# A nanobody against the phosphodiesterase RpfG

Target, RpfG from Spirochaetota: MTMAMVAALESANFYFDEETGNHIKRISLLSEYIARAAGLDEFFVKAIKMYSPLHDIGKVGVEKQILLKPGKLTQEEFEVVKEHVRIGFRILDNNAIDPIAKNIVLYHHEKWCGSGYPEGLAGEAIPLEARIVSIADVYDALVSERIYKPAFPVAEALEIIRNERGVSFDPFLADTFLSGMEKMAPSGKLPFVLEEA

Starting nanobody: EVQLAESGGGLVEPGGSLRLSCAASGRTGPLFMMGWGRQAPGKQRELVATILKTGYTQYVDSVKGRFTISRDNAKNTVYLQMNSLKPEDTAVYYCNAHEDIRLDEPDQSWGQGTQVTVSS

Predicted complex (target, then binder):
Amino acid sequence: MTMAMVAALESANFYFDEETGNHIKRISLLSEYIARAAGLDEFFVKAIKMYSPLHDIGKVGVEKQILLKPGKLTQEEFEVVKEHVRIGFRILDNNAIDPIAKNIVLYHHEKWCGSGYPEGLAGEAIPLEARIVSIADVYDALVSERIYKPAFPVAEALEIIRNERGVSFDPFLADTFLSGMEKMAPSGKLPFVLEEA
Amino acid sequence: EVQLAESGGGLVEPGGSLRLSCAASGRTGPLFMMGWGRQAPGKQRELVATILKTGYTQYVDSVKGRFTISRDNAKNTVYLQMNSLKPEDTAVYYCNAHEDIRLDEPDQSWGQGTQVTVSS
């Protein structure tokens, strides 16, 4: 998949996210940071940076009335929203597309403990790239202002992620993320500040 | 399916106090985040205060020092103690909850609202 094709898919995804393209750029930088801090090879790091912005591309196939509903979804409506992972996988279901991109899209809502979706995968059965993007996505949502949700301070967001270690998140990846962030948080340097490096 | 039931609204004089409460049902564990929003006539709904299951709180600047949010995780109930009430606090107050850490999903719930009126 070329850089131009990735950028086009990111632009399509932009219209279904509450935030602008900045959310997907921050996810890209956060995912790169986690992969690099975990000691993963440069090809993997470049791939996850390139493809992590696509994680929610399948939302183009979910009804806008459901996605934009201001209140609680019914169980049936939530099952419709969950389909974005499978819809996104079908959009990318081509032998020329890097498996890292497909795995991110399909599995980024799996939880380490096995209570996620679409398959309920647990532990290391979840692709590594999906485990990384899960942490980045949740962290960015916590520190970003959203409709009817304040932005949390970095220190509080890190504590929330710590409490989900081994539950929502791969414990090694969570520890890796937390260790690096806690060293940076007192200095005021944050992962989205790394965007331009 | 989380359901939220607010109570405690009413009519009060400036400088007075009210205590709102909101009970959540339909879930056995503590909700990740609970809070209060308000909507004055002709205005958009705004957040007032939020509280995480860890006890971390945030307030909009206009209520800091006057309002206190608290929660009882065992009962999944959130409270808003409103002191030193001003006419500009007049609004319908809505209970809000998020079930899960995945705040990027449309899983927030709102209650039916309770009217708070501060007569000038």

The site on this cyclic di-GMP phosphodiesterase response regulator spans helices and loops. The nanobody's CDR2 and nearby framework lie along the target's Y148 to E156 stretch. CDR3 runs from a mostly hydrophobic patch (target V138, I160, F169), past polar H109, K111 and D137, to K72, L73 and V81. Numbering is sequential along each chain, with no antibody scheme.

All structures are computed, and so is every judgment that a swap strengthens, weakens or preserves binding. Each step applies its swaps to the parent, the best design so far.

## CDR2 and the span of CDR3

Step 1 tests L52K/K53G/L103R; the predicted verdict is strongly detrimental. In the parent, L52 rests on target F152 and I160, and L103 on target L142 and K149. The variant has no reliable pose, so new contacts cannot be read. Charging two hydrophobic contact positions is a plausible cause.

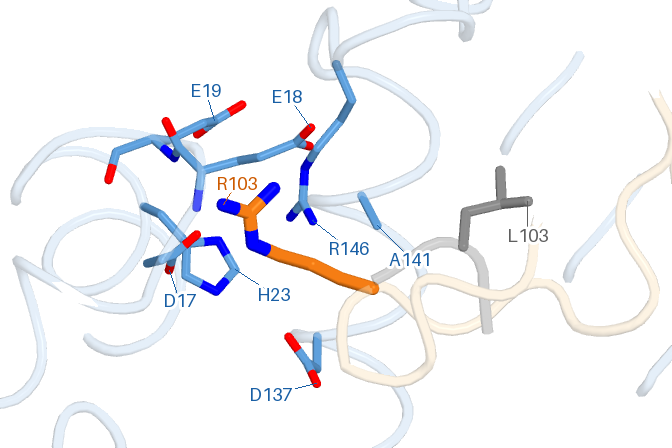
L103R near target D137, A141 and R146, with the variant laid onto the parent's pose (old side chain gray, new orange, target blue). In every panel, a dashed line is a polar contact in that particular model; the description keeps to bonds found in a majority of the models.

In step 2, it seems that P106Y/Q108I binds more strongly than the parent, by prediction. P106 touches target L73 and V81; the larger tyrosine also reaches L67 and F78, probably covering this hydrophobic patch better. I108 keeps the packing on target Y148, though the backbone hydrogen bond to K72 drops out. Binder D104 also leaves the repelling target D56 and D137. Both swaps are carried forward.

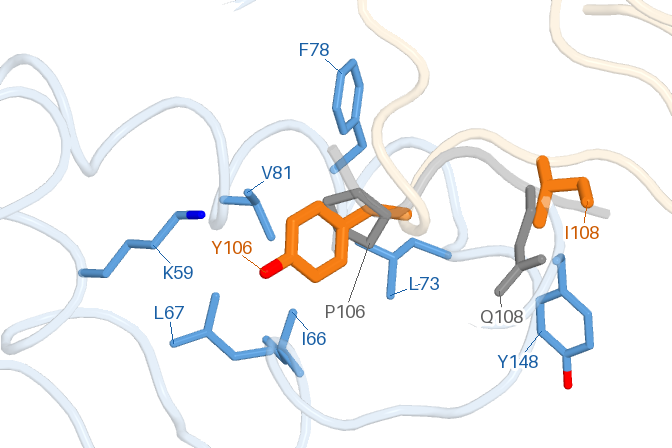
P106Y and Q108I with target L67, L73, F78, V81 and Y148.

Introduced into the parent in step 3, F32Y/L52S/D100I produces a large predicted loss. S52 gives up target F152 and I160 for a hydrogen bond to E156, I100 trades the salt bridge with target K111 for contact with I160, and Y32 moves from target L142 to F152. The pose shifts, and binder Y56 loses target F152 and E156. The new hydrogen bond appears to be poor compensation.

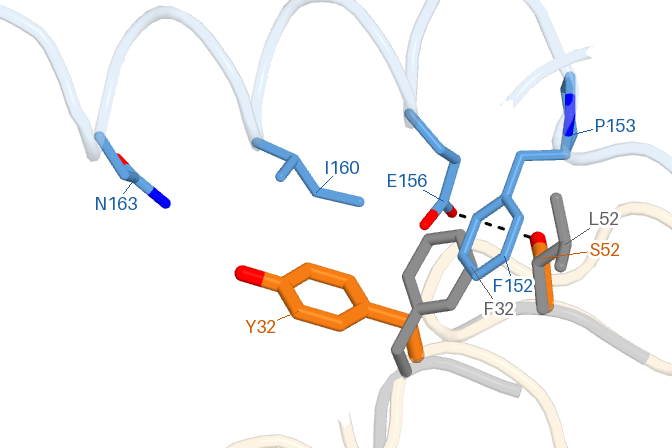
F32Y and L52S near target F152, E156 and I160, with the parent laid onto the new pose.

## CDR2 at target P150 to E156

Applied in step 4, Q58T/D104Q is predicted to be neutral. T58 loses the hydrogen bond to the backbone of target A151 but packs against both P150 and F152, perhaps an even trade. Binder position 104 only grazes the target with either side chain. The parent stays.

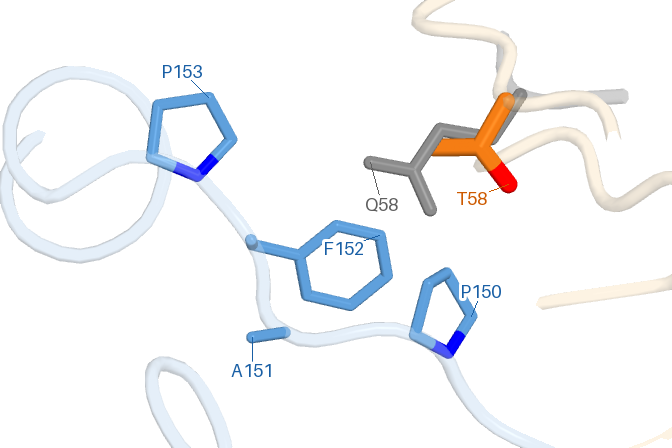
Q58T beside target P150, A151 and F152.

Step 5 tests L52I/Y56W/I101S; the computed verdict is detrimental. W56 keeps the tyrosine's contacts and adds target P150, while I52 holds target F152 but loses I160. S101 hydrogen-bonds to target E164 but abandons the isoleucine's packing on V138, I160 and F169, and binder D100 loses its salt bridge. Uncovering that hydrophobic patch is a likely cost.

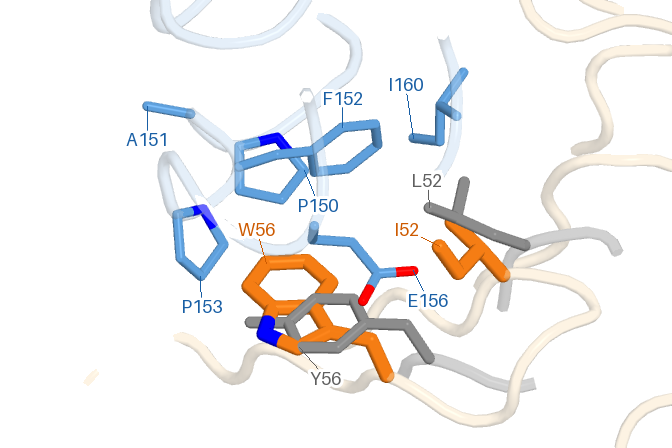
Y56W and L52I against target P150, F152, P153, E156 and I160.

In step 6, Y56T/D100Y appears in the model to bind far less strongly than the parent. T56 hydrogen-bonds to target E156 but no longer reaches F152 and P153, which the ring covered. Y100 merely brushes target K111, where the aspartate made a salt bridge. Either loss could matter.

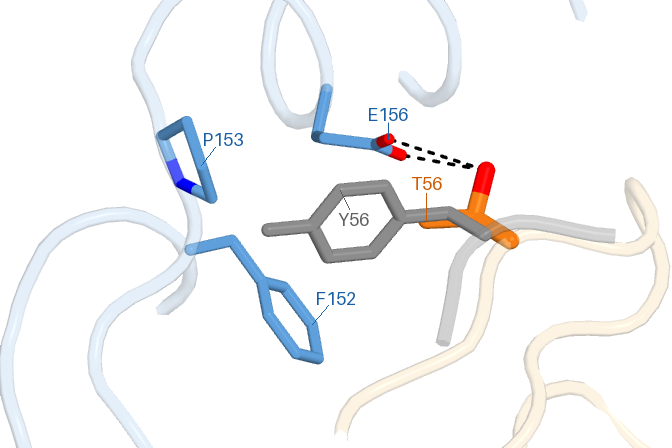
Y56T beside target F152, P153 and E156.

## CDR3 between target V138 and L67

Introduced in step 7, D100Y/L103Y/Y106R produces a predicted loss. The salt bridge to target K111 goes again, and Y103 leaves target L142 and K149 for D137. R106 hydrogen-bonds to the backbone of target L67 and K69 and lies on L68, but gives up L73, F78 and V81. A charged side chain probably suits that patch less than a ring does.

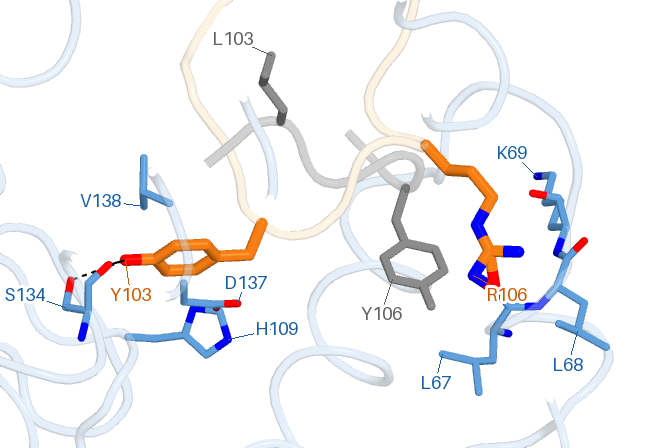
Y106R and L103Y with target L67, L68, K69 and D137.

Applied in step 8, I101N/R102Y/S109D is predicted to be detrimental. N101 retains only target I160 of the isoleucine's partners. Y102 drops the arginine's hydrogen bond to target H109, and D109 drops the serine's to target K72 without forming a salt bridge. Removing the arginine's positive charge from beside target K111 does not seem to offset these losses.

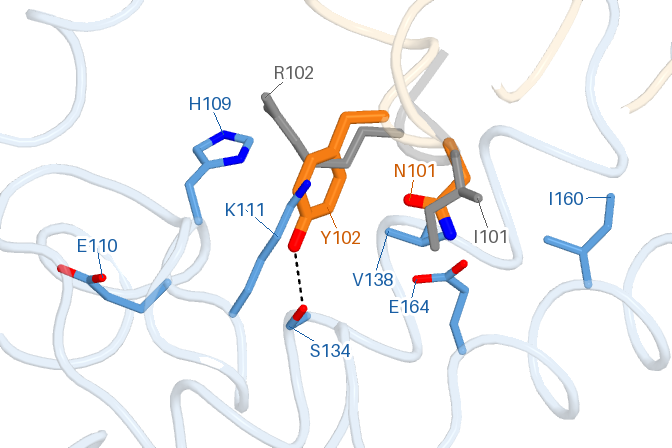
I101N and R102Y near target H109, K111, V138 and I160.

Step 9 tests E105Q/I108E; the predicted verdict is detrimental. Q105 gains a hydrogen bond to the backbone of target K69 and packs on Y148, where the glutamate had no lasting contact. E108, however, only skims the Y148 ring that isoleucine packed against. This suggests that a carboxylate fits poorly there, although the swaps are not tested apart.

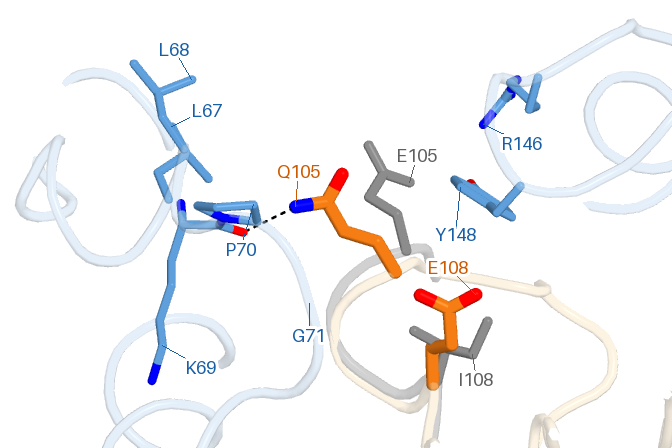
E105Q and I108E near target K69, G71 and Y148.

In step 10, F32L/Y106H seems to bind about as strongly as the parent, as modelled. L32 keeps target I160 and loses L142. H106 loses target F78 and V81 but still lies on L67 and L73, and adds hydrogen bonds to the backbone of I66 and L67. A smaller ring may make up in polar contacts what it loses in packing. Neither swap is kept.

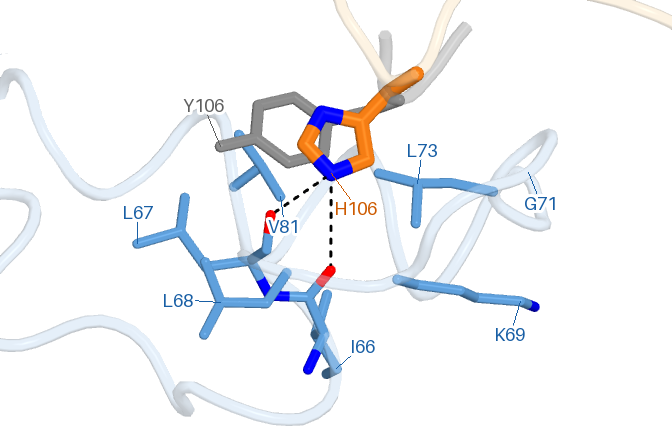
Y106H among target I66, L67, L73 and V81.

## The flanks at target E156, I160 and F78

Introduced in step 11, Y56R/D104E produces a computed loss in binding. R56 forms a salt bridge with target E156 but leaves F152 and P153, while E104 stays at the margin. The likely lesson is that an ion pair, which must compete with water, does not replace the tyrosine's packing.

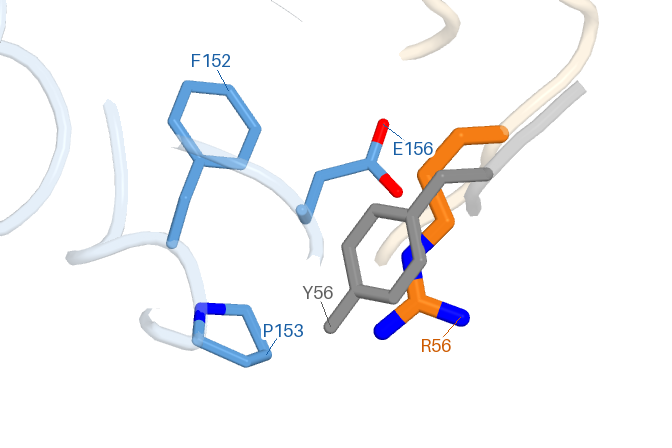
Y56R beside target F152, P153 and E156.

Applied in step 12, L52I/T54S/D107N is predicted to be beneficial. I52 covers target F152 and I160 as leucine did, S54 loses the threonine's hydrogen bond to target E156, and N107 just grazes target F78. These contacts do not explain the gain. It may be indirect, since binder R102 picks up hydrogen bonds to target S134 and the backbone of H108. All three swaps enter the parent.

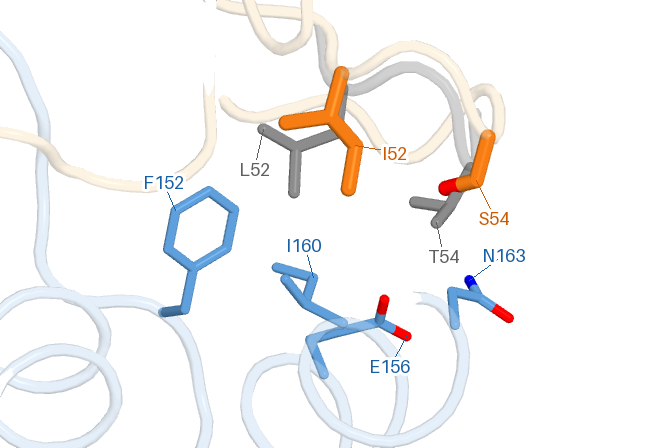
L52I and T54S near target F152, E156 and I160.

Step 13 tests F32M/N107M; the predicted verdict is strongly detrimental. M32 still touches target I160, and M107 now packs on target F78. Binder I52 loses target I160, but other contacts appear, so the size of the loss is unexplained.

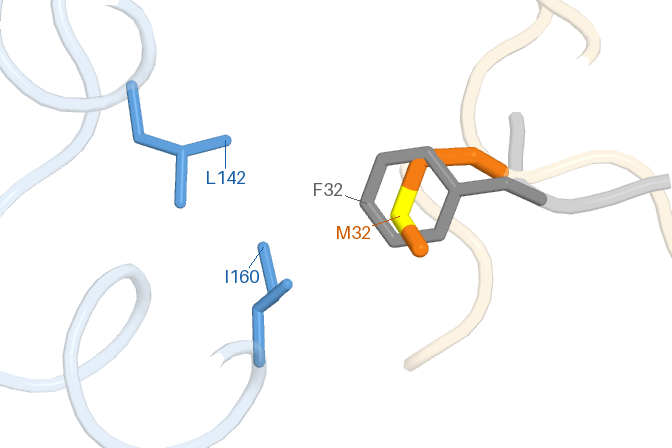
F32M beside target L142 and I160.

In step 14, I52L/R102H/N107L appears by computation to bind far less strongly than the parent. L52 keeps the same partners. H102 preserves the arginine's hydrogen bonds and packing but lacks its salt bridge to target D137. L107 settles on target F78 and V81, the pose shifts, and binder Y106 loses target L73 and F78. The missing charge may be responsible, or L107 may compete with Y106 for the patch.

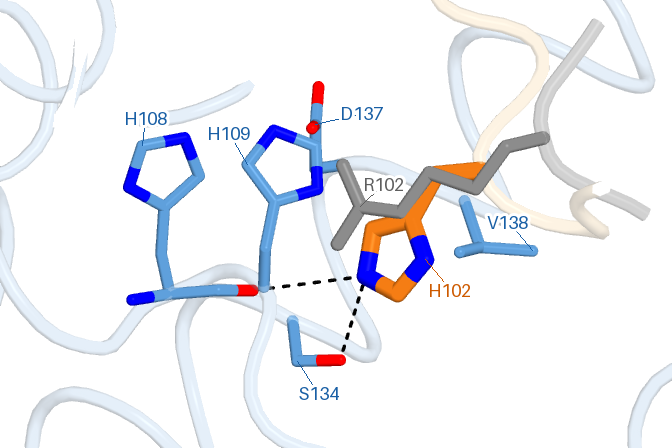
R102H among target H108, H109, S134, D137 and V138.

## CDR3 around target Y148 and D137

Introduced in step 15, H98G/D104E/E105R produces a predicted gain. Binder position 98 has no steady contact before or after, and E104 only brushes the target. E105 was also marginal, whereas R105 forms a salt bridge with target D17, packs on L68 and Y148, and hydrogen-bonds to Y148 through its backbone. Arginine's long stem and charged tip suit this mixed surface, making it the likeliest contributor, though glycine could also change the loop's shape. The three swaps are carried forward.

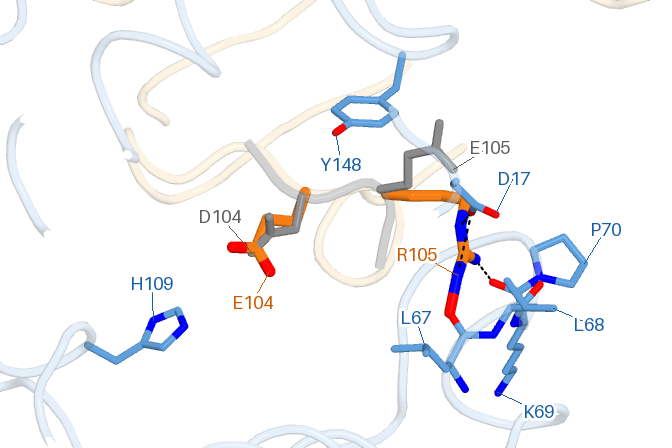
E105R and D104E near target D17, L68, H109 and Y148.

Applied in step 16, I101Y/R102I/I108E is predicted to be strongly detrimental. No dependable pose emerges. The swaps replace the isoleucine on the target's V138 patch, the arginine paired with target D137 and the isoleucine on target Y148, so the cost cannot be assigned to one.

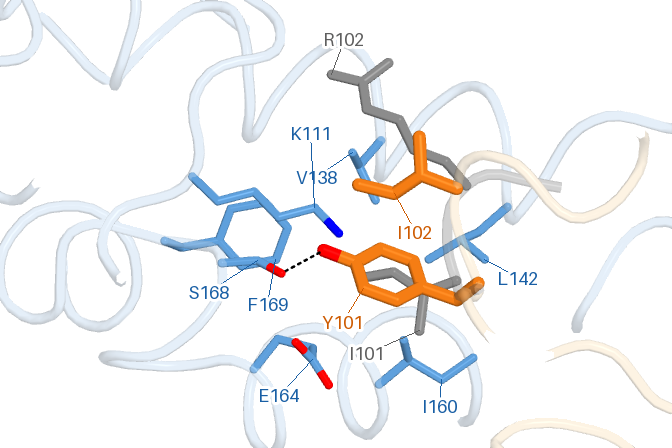
I101Y and R102I near target K111, V138, I160 and F169.

Step 17 tests I52M/N96D/R102I; the computed verdict is strongly detrimental. I102 makes no lasting contact, forfeiting the arginine's links to target H108, H109, D137 and V138. D96 loses the asparagine's hydrogen bond to the backbone of target Y148, while M52 keeps target F152 and I160. A short hydrophobic side chain at 102 probably cannot serve this largely polar pocket.

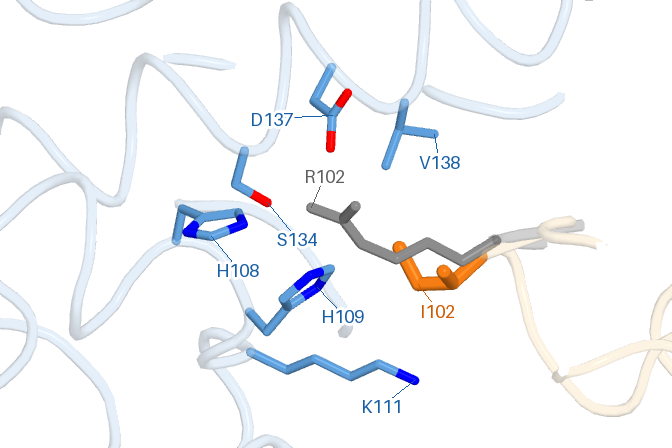
R102I near target H108, H109, D137 and V138.

In step 18, Y56I/Y106N/S109L is expected to bind less strongly than the parent. I56 slips from target F152 and P153 toward E159 and I160, and N106 keeps target L73 but loses F78 and V81. L109 gains packing on target K72, apparently too little to make up for two lost rings.

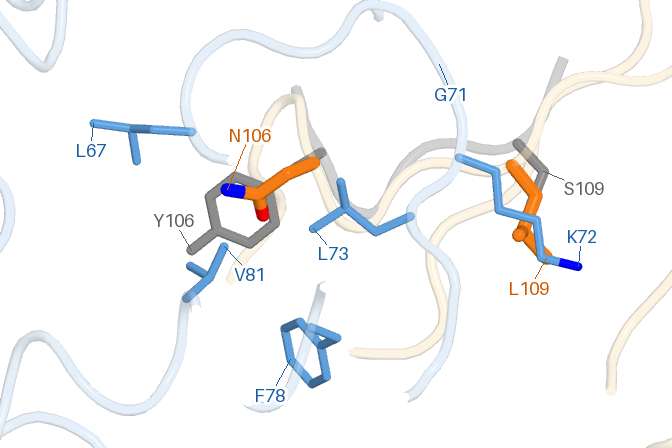
Y106N and S109L near target K72, L73, F78 and V81.

## The resulting interface

The best design comes from step 15 and carries L52I/T54S/H98G/D104E/E105R/P106Y/D107N/Q108I. It is predicted to bind far better than the start, with a confidently modelled interface.

Final nanobody: EVQLAESGGGLVEPGGSLRLSCAASGRTGPLFMMGWGRQAPGKQRELVATIIKSGYTQYVDSVKGRFTISRDNAKNTVYLQMNSLKPEDTAVYYCNAGEDIRLERYNISWGQGTQVTVSS

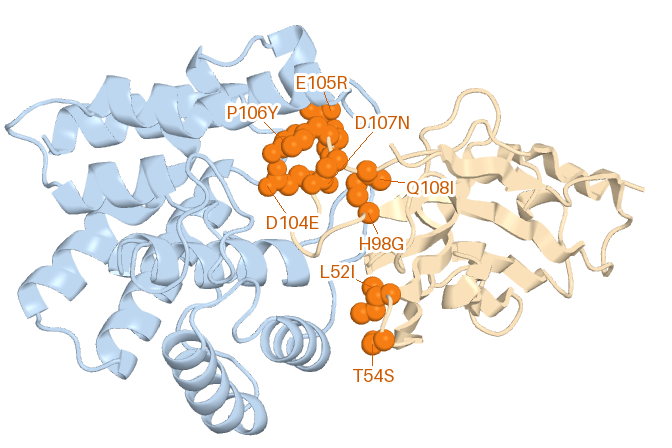
The final complex, with the target pale blue, the binder pale orange and side chains that differ from the start as orange spheres.

## What this target wants

Swaps always come in groups here, so preferences at single positions are inferences. The predictions favor hydrophobic cover at several places: binder I101 on target V138, I160 and F169; isoleucine or leucine at 52 and tyrosine at 56 around target F152; and I108 on target Y148. They also favor a ring at binder 106 on the target's L73 patch, where tyrosine is retained and histidine appears tolerated. Binder L47, T50 and L103 complete the packing along target I147 to P150.

The favored charges each have a partner: binder R102 with target D137, D100 with target K111, R105 with target D17, and E99 with target K72. Every variant that replaces D100, I101, R102 or Y56 is predicted to lose binding. Binder positions 58 and 104 look more permissive.

The predictions argue against trading hydrophobic packing for a lone hydrogen bond or ion pair with target E156 or E164. They also disfavor glutamate at binder 108, methionine or leucine at 107, and replacing L103 with arginine or tyrosine.